# Nanobody variants against mannose-6-phosphate isomerase

A glutamate facing the nanobody's CDR2 loop marks an acidic stretch of strands on the target, a cupin-superfamily mannose-6-phosphate isomerase from Actinomycetes. All structures and binding outcomes here are predictions from modeled interfaces, not measurements.

Target sequence: MAYYFPGADGVERSFSGVTIRNLIAGPERTVSVAAVNLDGVHPPSISKLSDRAYYIIHGEVEVTVGSETFVASSGDAVFVPKTTRHSLVGKAEYVVVNVPPFDPSAEEAAD

Starting nanobody: EVQLVESGGGVVQPGGSLRLSCAASGFTVGDAIMYWYRQAAGIERELIASISGKGRIIYVDSVKGRFTISRDNSENTMYLQMNSLRAEDTGLYYCAALVRNDGSYLSTRYWGQGTLVTVSS

Co-folded model of the target and the binder:
């Protein structure tokens, strides 16, 4: 079991102003961790599987969770329960943690 | 009482330029996230650019390099400079603001009335 995940080894993918670098991943773990750069819009979505936490490293992001909208900035955290509609808009760097691990088949576009 | 008033829309030829203004009252533009949206006929309103209270700017891909968002805090006004306009830029352009509610972590989004931009050959 590996305990250390160098940032440089993270698998990166990009879409729609979002660049995700996966650091801790895979179904054999209890949690996943990714680093994200957002420069634009993360469309509304729902995870059918995971509770999700964001920690904002730099920047400012408009966050909507369910019916609540607020601005998260450096040092703030955001919790999104599974099955809850959420979206992010802005220019920011953040970490996202999923429990259980992120599974793309459990992601659902919302709108 | 928050108000946003857009101006500067009009009819232009492809390749032309327009500058939109959004005059804000009831809050300080430097304390809010300010946005430009556009809505083409039969399409949902889409974000095209924003500028945060700290001056962080985003653009969607379809306008990068052609549109410039800015603000003047002394005039409490946001601007959108639109260059190299194309037929697909035709639509109603809205100013919006996300303003933090007093005594709360929550914010409220406010909208202007929109200003029409028509790009026709």
């Amino acid at each position: 079991m590996a305990y250390y995940f160098p940032g440089a080894d993270g698998v990166e993918r990009s879409f729609s102003g979002v660049t995700i670098r996966n650091l801790i991943a895979g179904p054999e773990r209890t949690v996943s961790v990714a680093a994200v750069n957002l420069d634009g819009v993360h469309p509304p979505s729902i995870s059918k599987l995971s509770d999700r936490a964001y920690y904002i490293i730099h920047g400012e992001v408009e966050v909507t969770v369910g019916s609540e909208t607020f601005v998260a900035s450096s040092g703030d955290a955001v919790f999104v329960p599974k099955t809850t509609r959420h979206s992010l808009v802005g220019k920011a760097e953040y970490v996202v943690v999923n429990v259980p691990p992120f599974d793309p088949s459990a992601e659902e576009a919302a709108d | 009482e928050v108000q946003l008033v857009e101006s500067g829309g009009g009819v232009v030829q492809p390749g032309g330029s327009l500058r939109l203004s959004c005059a804000a009252s009831g809050f300080t533009v430097g304390d809010a996230i300010m946005y430009w949206y556009r809505q083409a006929a039969g399409i949902e309103r889409e974000l095209i650019a924003s500028i945060s209270g700290k001056g962080r700017i985003i653009y969607v891909d379809s306008v990068k390099g052609r549109f410039t968002i800015s603000r003047d805090n002394s005039e409490n006004t946001m601007y959108l400079q639109m260059n190299s306009l194309r037929a697909e830029d035709t639509g109603l352009y809205y100013c919006a603001a996300l303003v933090r509610n007093d005594g709360s972590y929550l914010s409220t989004r406010y909208w202007g009335q929109g200003t029409l931009v028509t790009v026709s050959s």

Numbering is sequential along each chain, not an antibody scheme. That glutamate is target Glu60, and nearby target Glu62 meets CDR1 and CDR3. Each variant mutates the best design so far, initially the starting nanobody.

(1) G53F/I58L alters CDR2, where Gly53 grazes target Glu60 and Ile58 rests on target Gly40 and Gly90. The pair is expected to reduce affinity greatly and is dropped. No reliable binding pose emerges, and the two effects cannot be separated here.

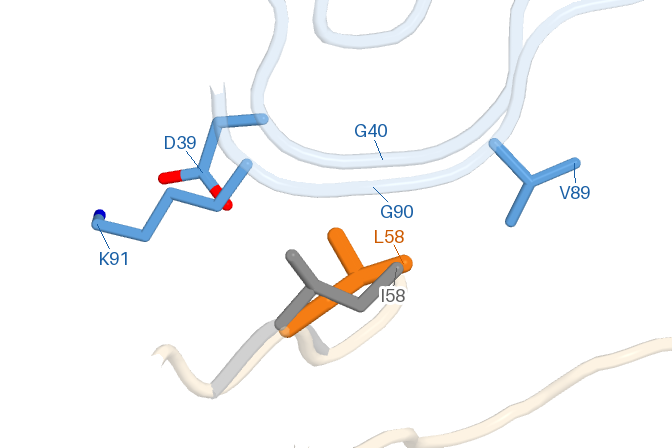
I58L overlaid on the earlier pose (old side chain gray, new orange), with target Asp39, Gly40, Gly90 and Lys91 in blue. Only one of the repeated predictions is pictured each time, with dashes for its possible hydrogen bonds; the text goes by what most predictions agree on, which may be fewer bonds.

(2) S107D/R109Y changes CDR3, where Ser107 hydrogen-bonds backbone to backbone with target Thr69 and Arg109 forms a salt bridge with target Glu62. Predicted affinity falls sharply, and the complex cannot be modeled confidently. Adding an acid while removing a positive charge probably suits this acidic surface poorly.

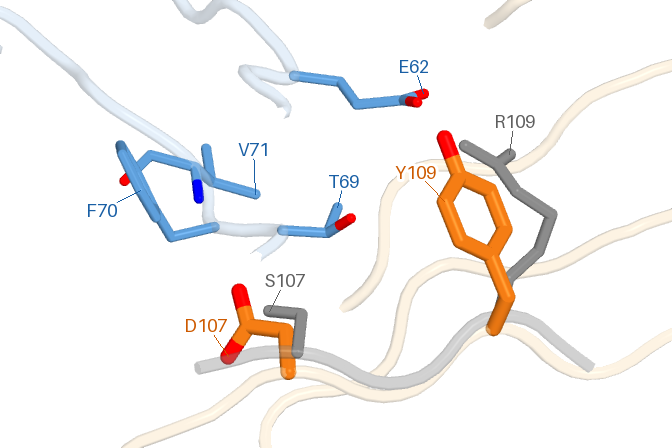
S107D/R109Y overlaid on the earlier pose, near target Glu62 and Thr69.

(3) G53P replaces only the glycine that brushes target Glu60. It is expected to reduce affinity, and the binder's placement becomes uncertain. Proline restricts the backbone, which CDR2 may not accommodate in its present sequence.

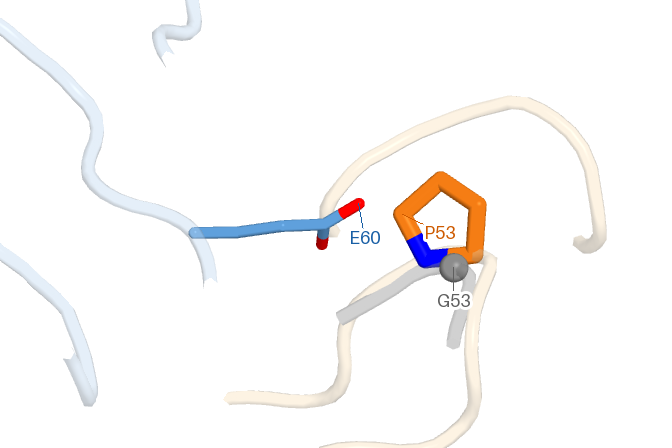
G53P beside target Glu60.

(4) V29I/G53S/I58A mutates CDR1 Val29, which has no lasting target contact, along with Gly53 by target Glu60 and Ile58 on the target glycines. A large reduction in affinity is expected. Without a dependable pose, the cause stays open.

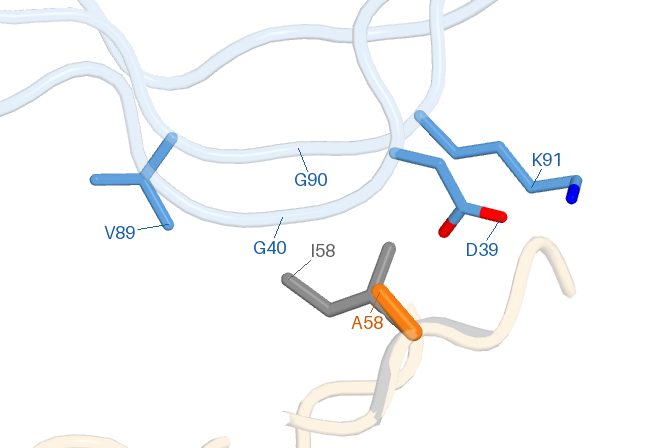
I58A overlaid on the earlier pose, near target Gly40 and Gly90.

(5) L106S/S107T replaces CDR3 Leu106, which lies against target Glu68, and Ser107, the backbone partner of target Thr69. This variant is expected to reduce affinity markedly and yields no trustworthy pose. Lost leucine packing or threonine's branching might disturb the backbone pairing.

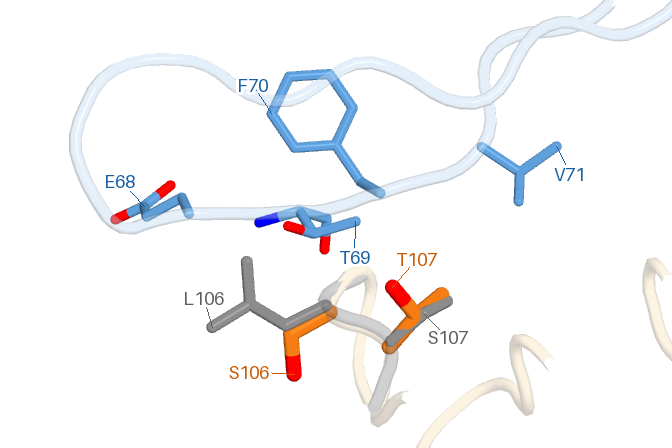
L106S/S107T overlaid on the earlier pose, near target Glu68 and Thr69.

(6) Y35N removes the CDR1 tyrosine that hydrogen-bonds to target Glu62. This mutation alone is expected to reduce affinity greatly. The model settles on no clear pose, plausibly because asparagine is too short to reach the carboxylate.

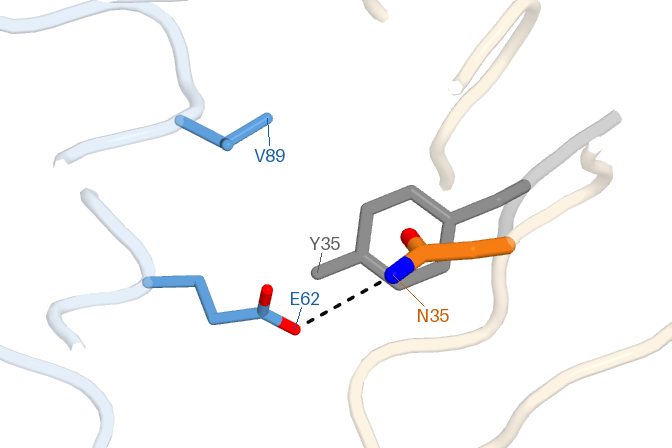
Y35N with target Glu62 and Val89.

(7) G53Y/L98V/R109K changes Gly53 by target Glu60, CDR3 Leu98 on target Glu62 and Thr69, and Arg109, which pairs with that same Glu62. Predicted affinity is much reduced, with no reliable pose to explain why. The starting nanobody remains the best design so far.

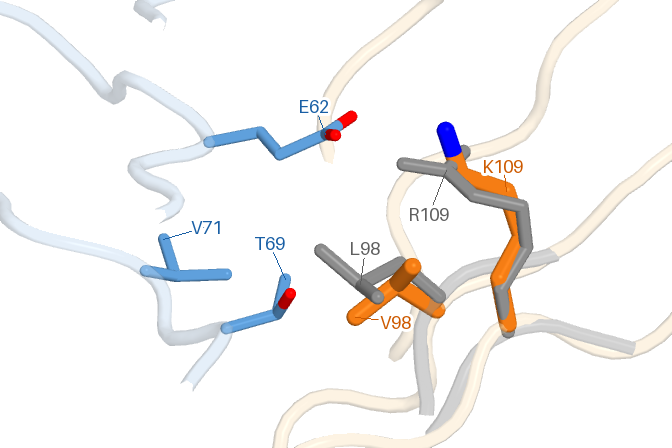
L98V/R109K overlaid on the earlier pose, near target Glu62, Thr69 and Val71.

(8) R56A trims a CDR2 arginine that touches target Gly59 and forms a salt bridge with target Glu60. It is expected to enhance affinity and is carried forward. Ala56 makes no persistent contact and binder Tyr105 releases target Glu68 and Phe70, but binder Lys54 gains a backbone hydrogen bond to target Glu60. Removing arginine may let the loop settle better around that glutamate.

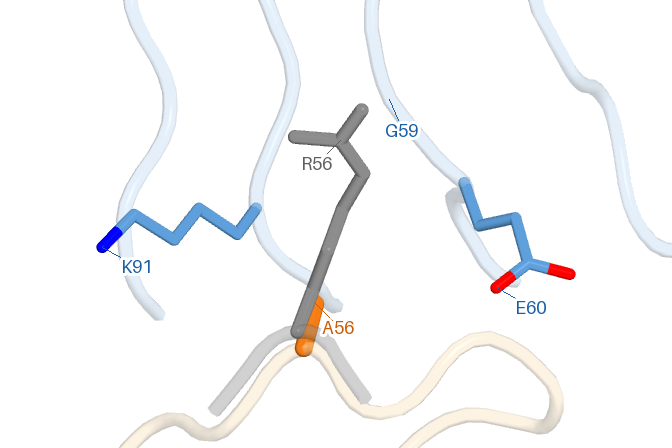
R56A with target Gly59, Glu60 and Lys91.

(9) S52H/S107L replaces CDR2 Ser52, hydrogen-bonded to target Glu60, and Ser107, paired with target Thr69. A steep reduction in affinity is expected, and neither is kept. No convincing pose results; either larger side chain could crowd a close contact.

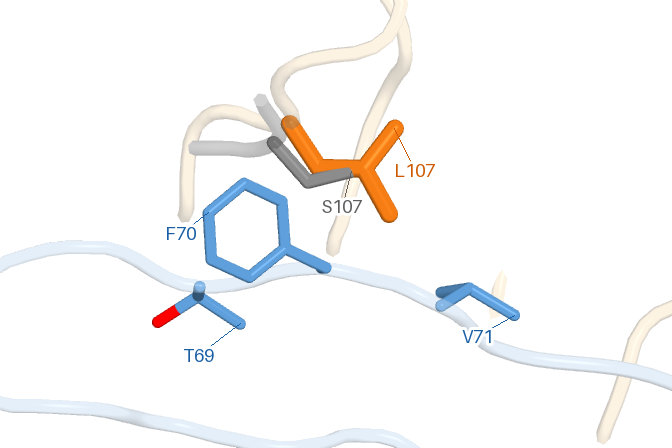
S107L with target Thr69, Phe70 and Val71.

(10) G53P/D102P puts prolines at Gly53, in slight contact with target Glu60, and CDR3 Asp102, which has no stable target partner. The pair is expected to enhance affinity greatly and is retained. Pro53 presses against target Glu60, Pro102 stays off the target, and binder Tyr105 regains its hydrogen bond to target Glu68 and its packing on target Phe70. Since G53P fares poorly in variant 3, the gain may reflect D102P, the Ala56 background, or their interplay with Pro53.

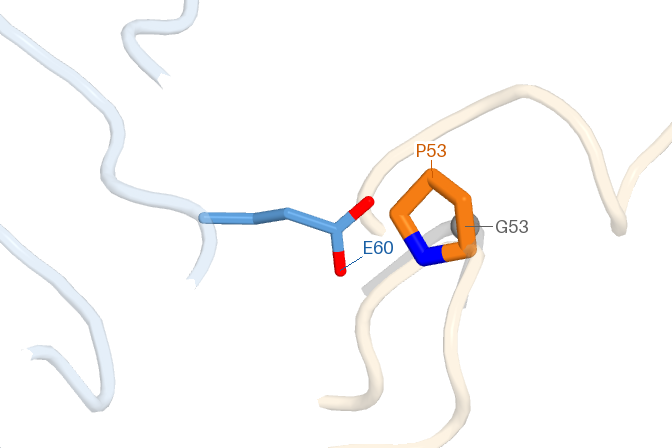
G53P beside target Glu60.

(11) I58L shifts the branch point of Ile58, which now contacts target Asp39, Gly40, Gly90 and Lys91. It is expected to reduce affinity, so isoleucine stays. Leucine loses the Lys91 contact while keeping the others, suggesting that shape matters here beyond hydrophobicity.

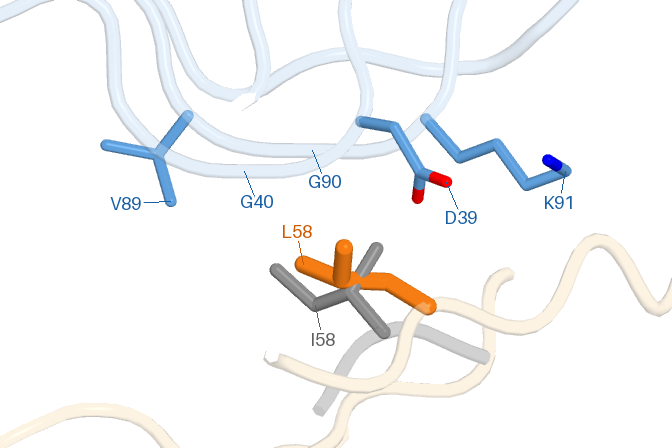
I58L with target Asp39, Gly40, Gly90 and Lys91.

(12) S52T/A56F/R109K alters Ser52 at target Glu60, Ala56, now touching target Lys91, and Arg109 at target Glu62. Enhanced affinity is expected, making this the best design so far. Thr52 preserves the hydrogen bond and Lys109 the salt bridge, while Phe56 spreads across target His58, Gly59, Glu60 and Lys91. The ring's broader packing is a plausible cause, though no variant isolates it.

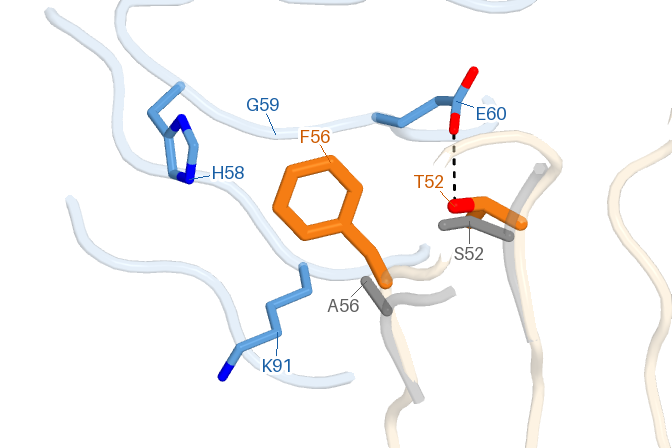
S52T/A56F with target His58, Gly59, Glu60 and Lys91.

(13) P53R/I58M/S107E replaces Pro53 on target Glu60, Ile58 on the patch around target Gly90, and Ser107 opposite target Thr69. The set is expected to reduce affinity strongly and is discarded. Arg53 makes a backbone hydrogen bond to target Glu60, Glu107 keeps the backbone pairing, both touch target Val71, and binder Lys64 gains a salt bridge with target Asp39. However, binder Met58, Ile33, Phe56 and Leu98 lose target Gly90, Glu62, Lys91 and Thr69, respectively. The lost packing apparently outweighs the new contacts.

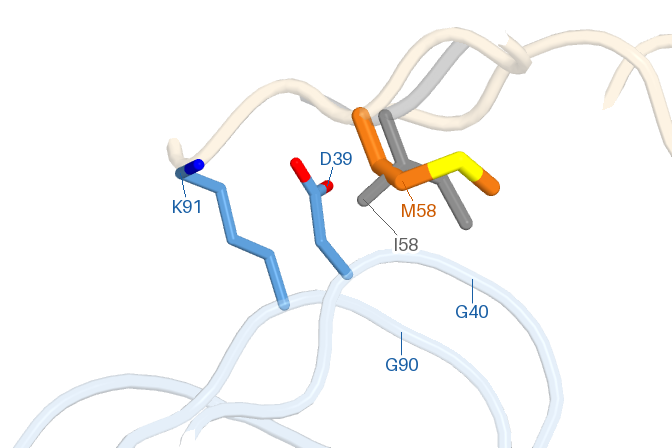
I58M with target Asp39, Gly40, Gly90 and Lys91.

(14) T52S/F56Y/I58A changes Thr52 at target Glu60, Phe56 on the patch around target His58, and Ile58 over the target glycines. Predicted affinity is essentially unchanged, and variant 12 stands. Ser52 and Tyr56 keep their predecessors' contacts, while Ala58 loses target Gly40. Binder Ile33 shifts from target Glu62 to Val61, and binder Tyr35 adds packing against target Glu62 and Val89, which may compensate.

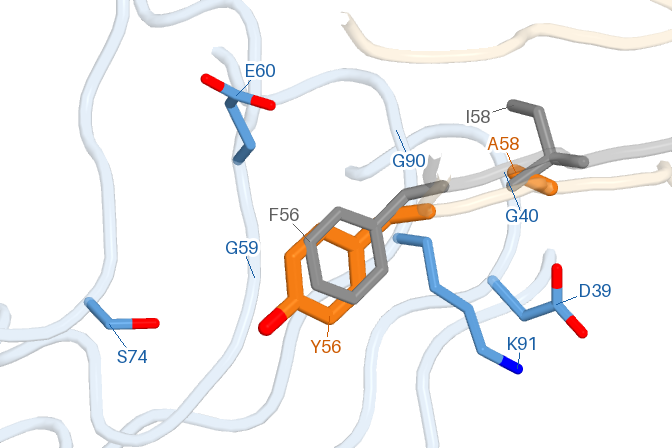
F56Y/I58A with target Asp39, Gly40, Gly59, Glu60, Gly90 and Lys91.

(15) I33R puts a charge where CDR1 Ile33 sits against target Glu62 and Val71. It is expected to reduce affinity severely and is not kept. Arg33 forms a salt bridge with target Glu60 and hydrogen-bonds to the backbone of target Val89, but binder Thr52 and Lys54 lose their hydrogen bonds to that glutamate. Arginine seems to displace CDR2 from its partner.

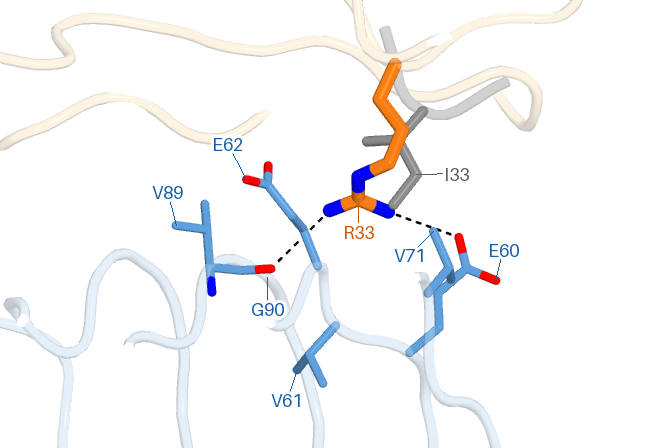
I33R with target Glu60, Glu62, Val71 and Val89.

(16) F56I/S107D replaces the ring covering target His58, Gly59, Glu60 and Lys91, and the serine paired with target Thr69. Expected affinity drops far below that of variant 12, with no well-defined pose. Loss of the ring, another acid near the target's glutamates, or both may be responsible.

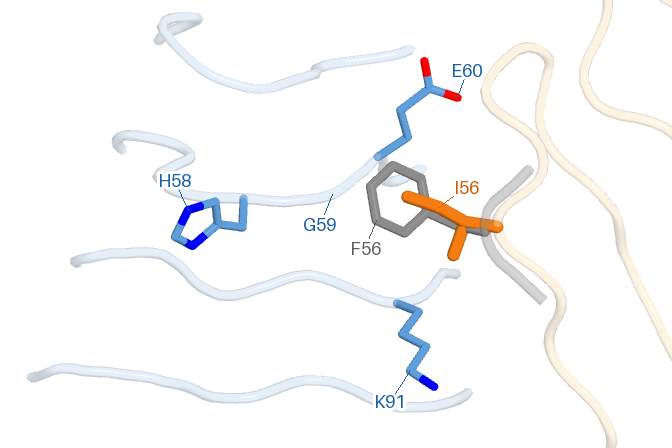
F56I with target His58, Gly59, Glu60 and Lys91.

(17) K54H exchanges the CDR2 lysine that lies against target Glu60 and hydrogen-bonds to it through the backbone. Affinity is expected to stay about level, so lysine remains. His54 keeps these contacts and adds a side-chain hydrogen bond to the same glutamate, suggesting that the backbone bond matters more here.

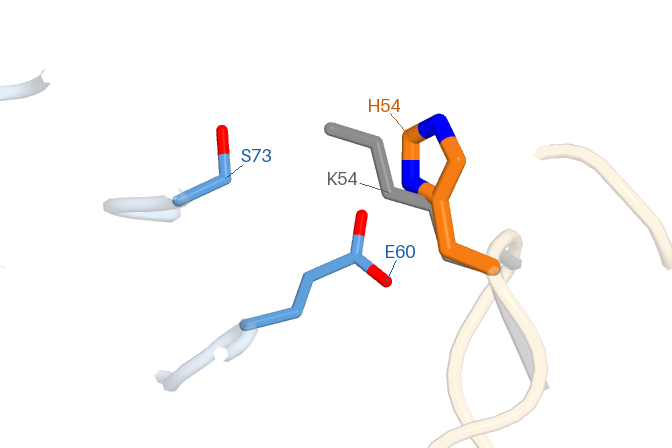
K54H with target Glu60 and Ser73.

The best design overall is variant 12, which carries S52T/G53P/R56F/D102P/R109K relative to the start. Its interface is modeled with confidence, and its predicted affinity is greatly enhanced.

Final nanobody: EVQLVESGGGVVQPGGSLRLSCAASGFTVGDAIMYWYRQAAGIERELIASITPKGFIIYVDSVKGRFTISRDNSENTMYLQMNSLRAEDTGLYYCAALVRNPGSYLSTKYWGQGTLVTVSS

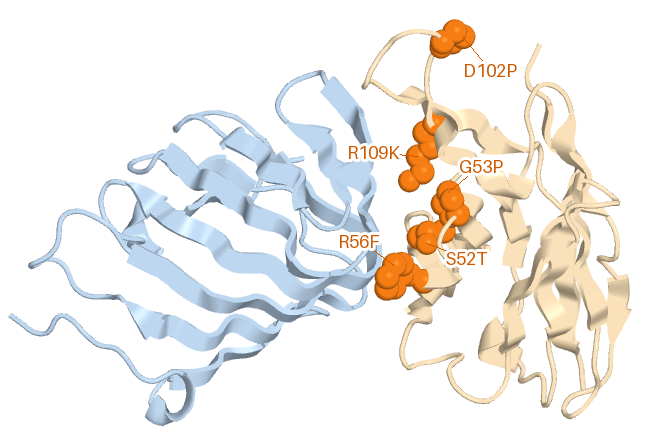
The final complex, with the target pale blue, the binder pale orange and side chains that differ from the start as orange spheres.

The predictions favor a binder that holds target Glu60 with a small hydroxyl side chain at position 52 and the backbone at 54, flanked by an aromatic ring at 56. Proline at 53 is favored only in designs that also carry Pro102 and lack Arg56. Isoleucine is preferred to leucine at 58, although alanine is tolerated in one combination. Target Glu62 is best met by binder Tyr35, a positive charge at 109, and hydrophobic Ile33 and Leu98. Binder Tyr105, Leu106 and Ser107 line the target strand from Glu68 to Phe70, with the serine supplying the backbone pairing.

The predictions disfavor arginine at 33 or 56 despite its salt bridge, as well as shortening Tyr35 to asparagine. Every variant that replaces Ser107 with an acidic or larger residue also fares poorly, though each includes other mutations.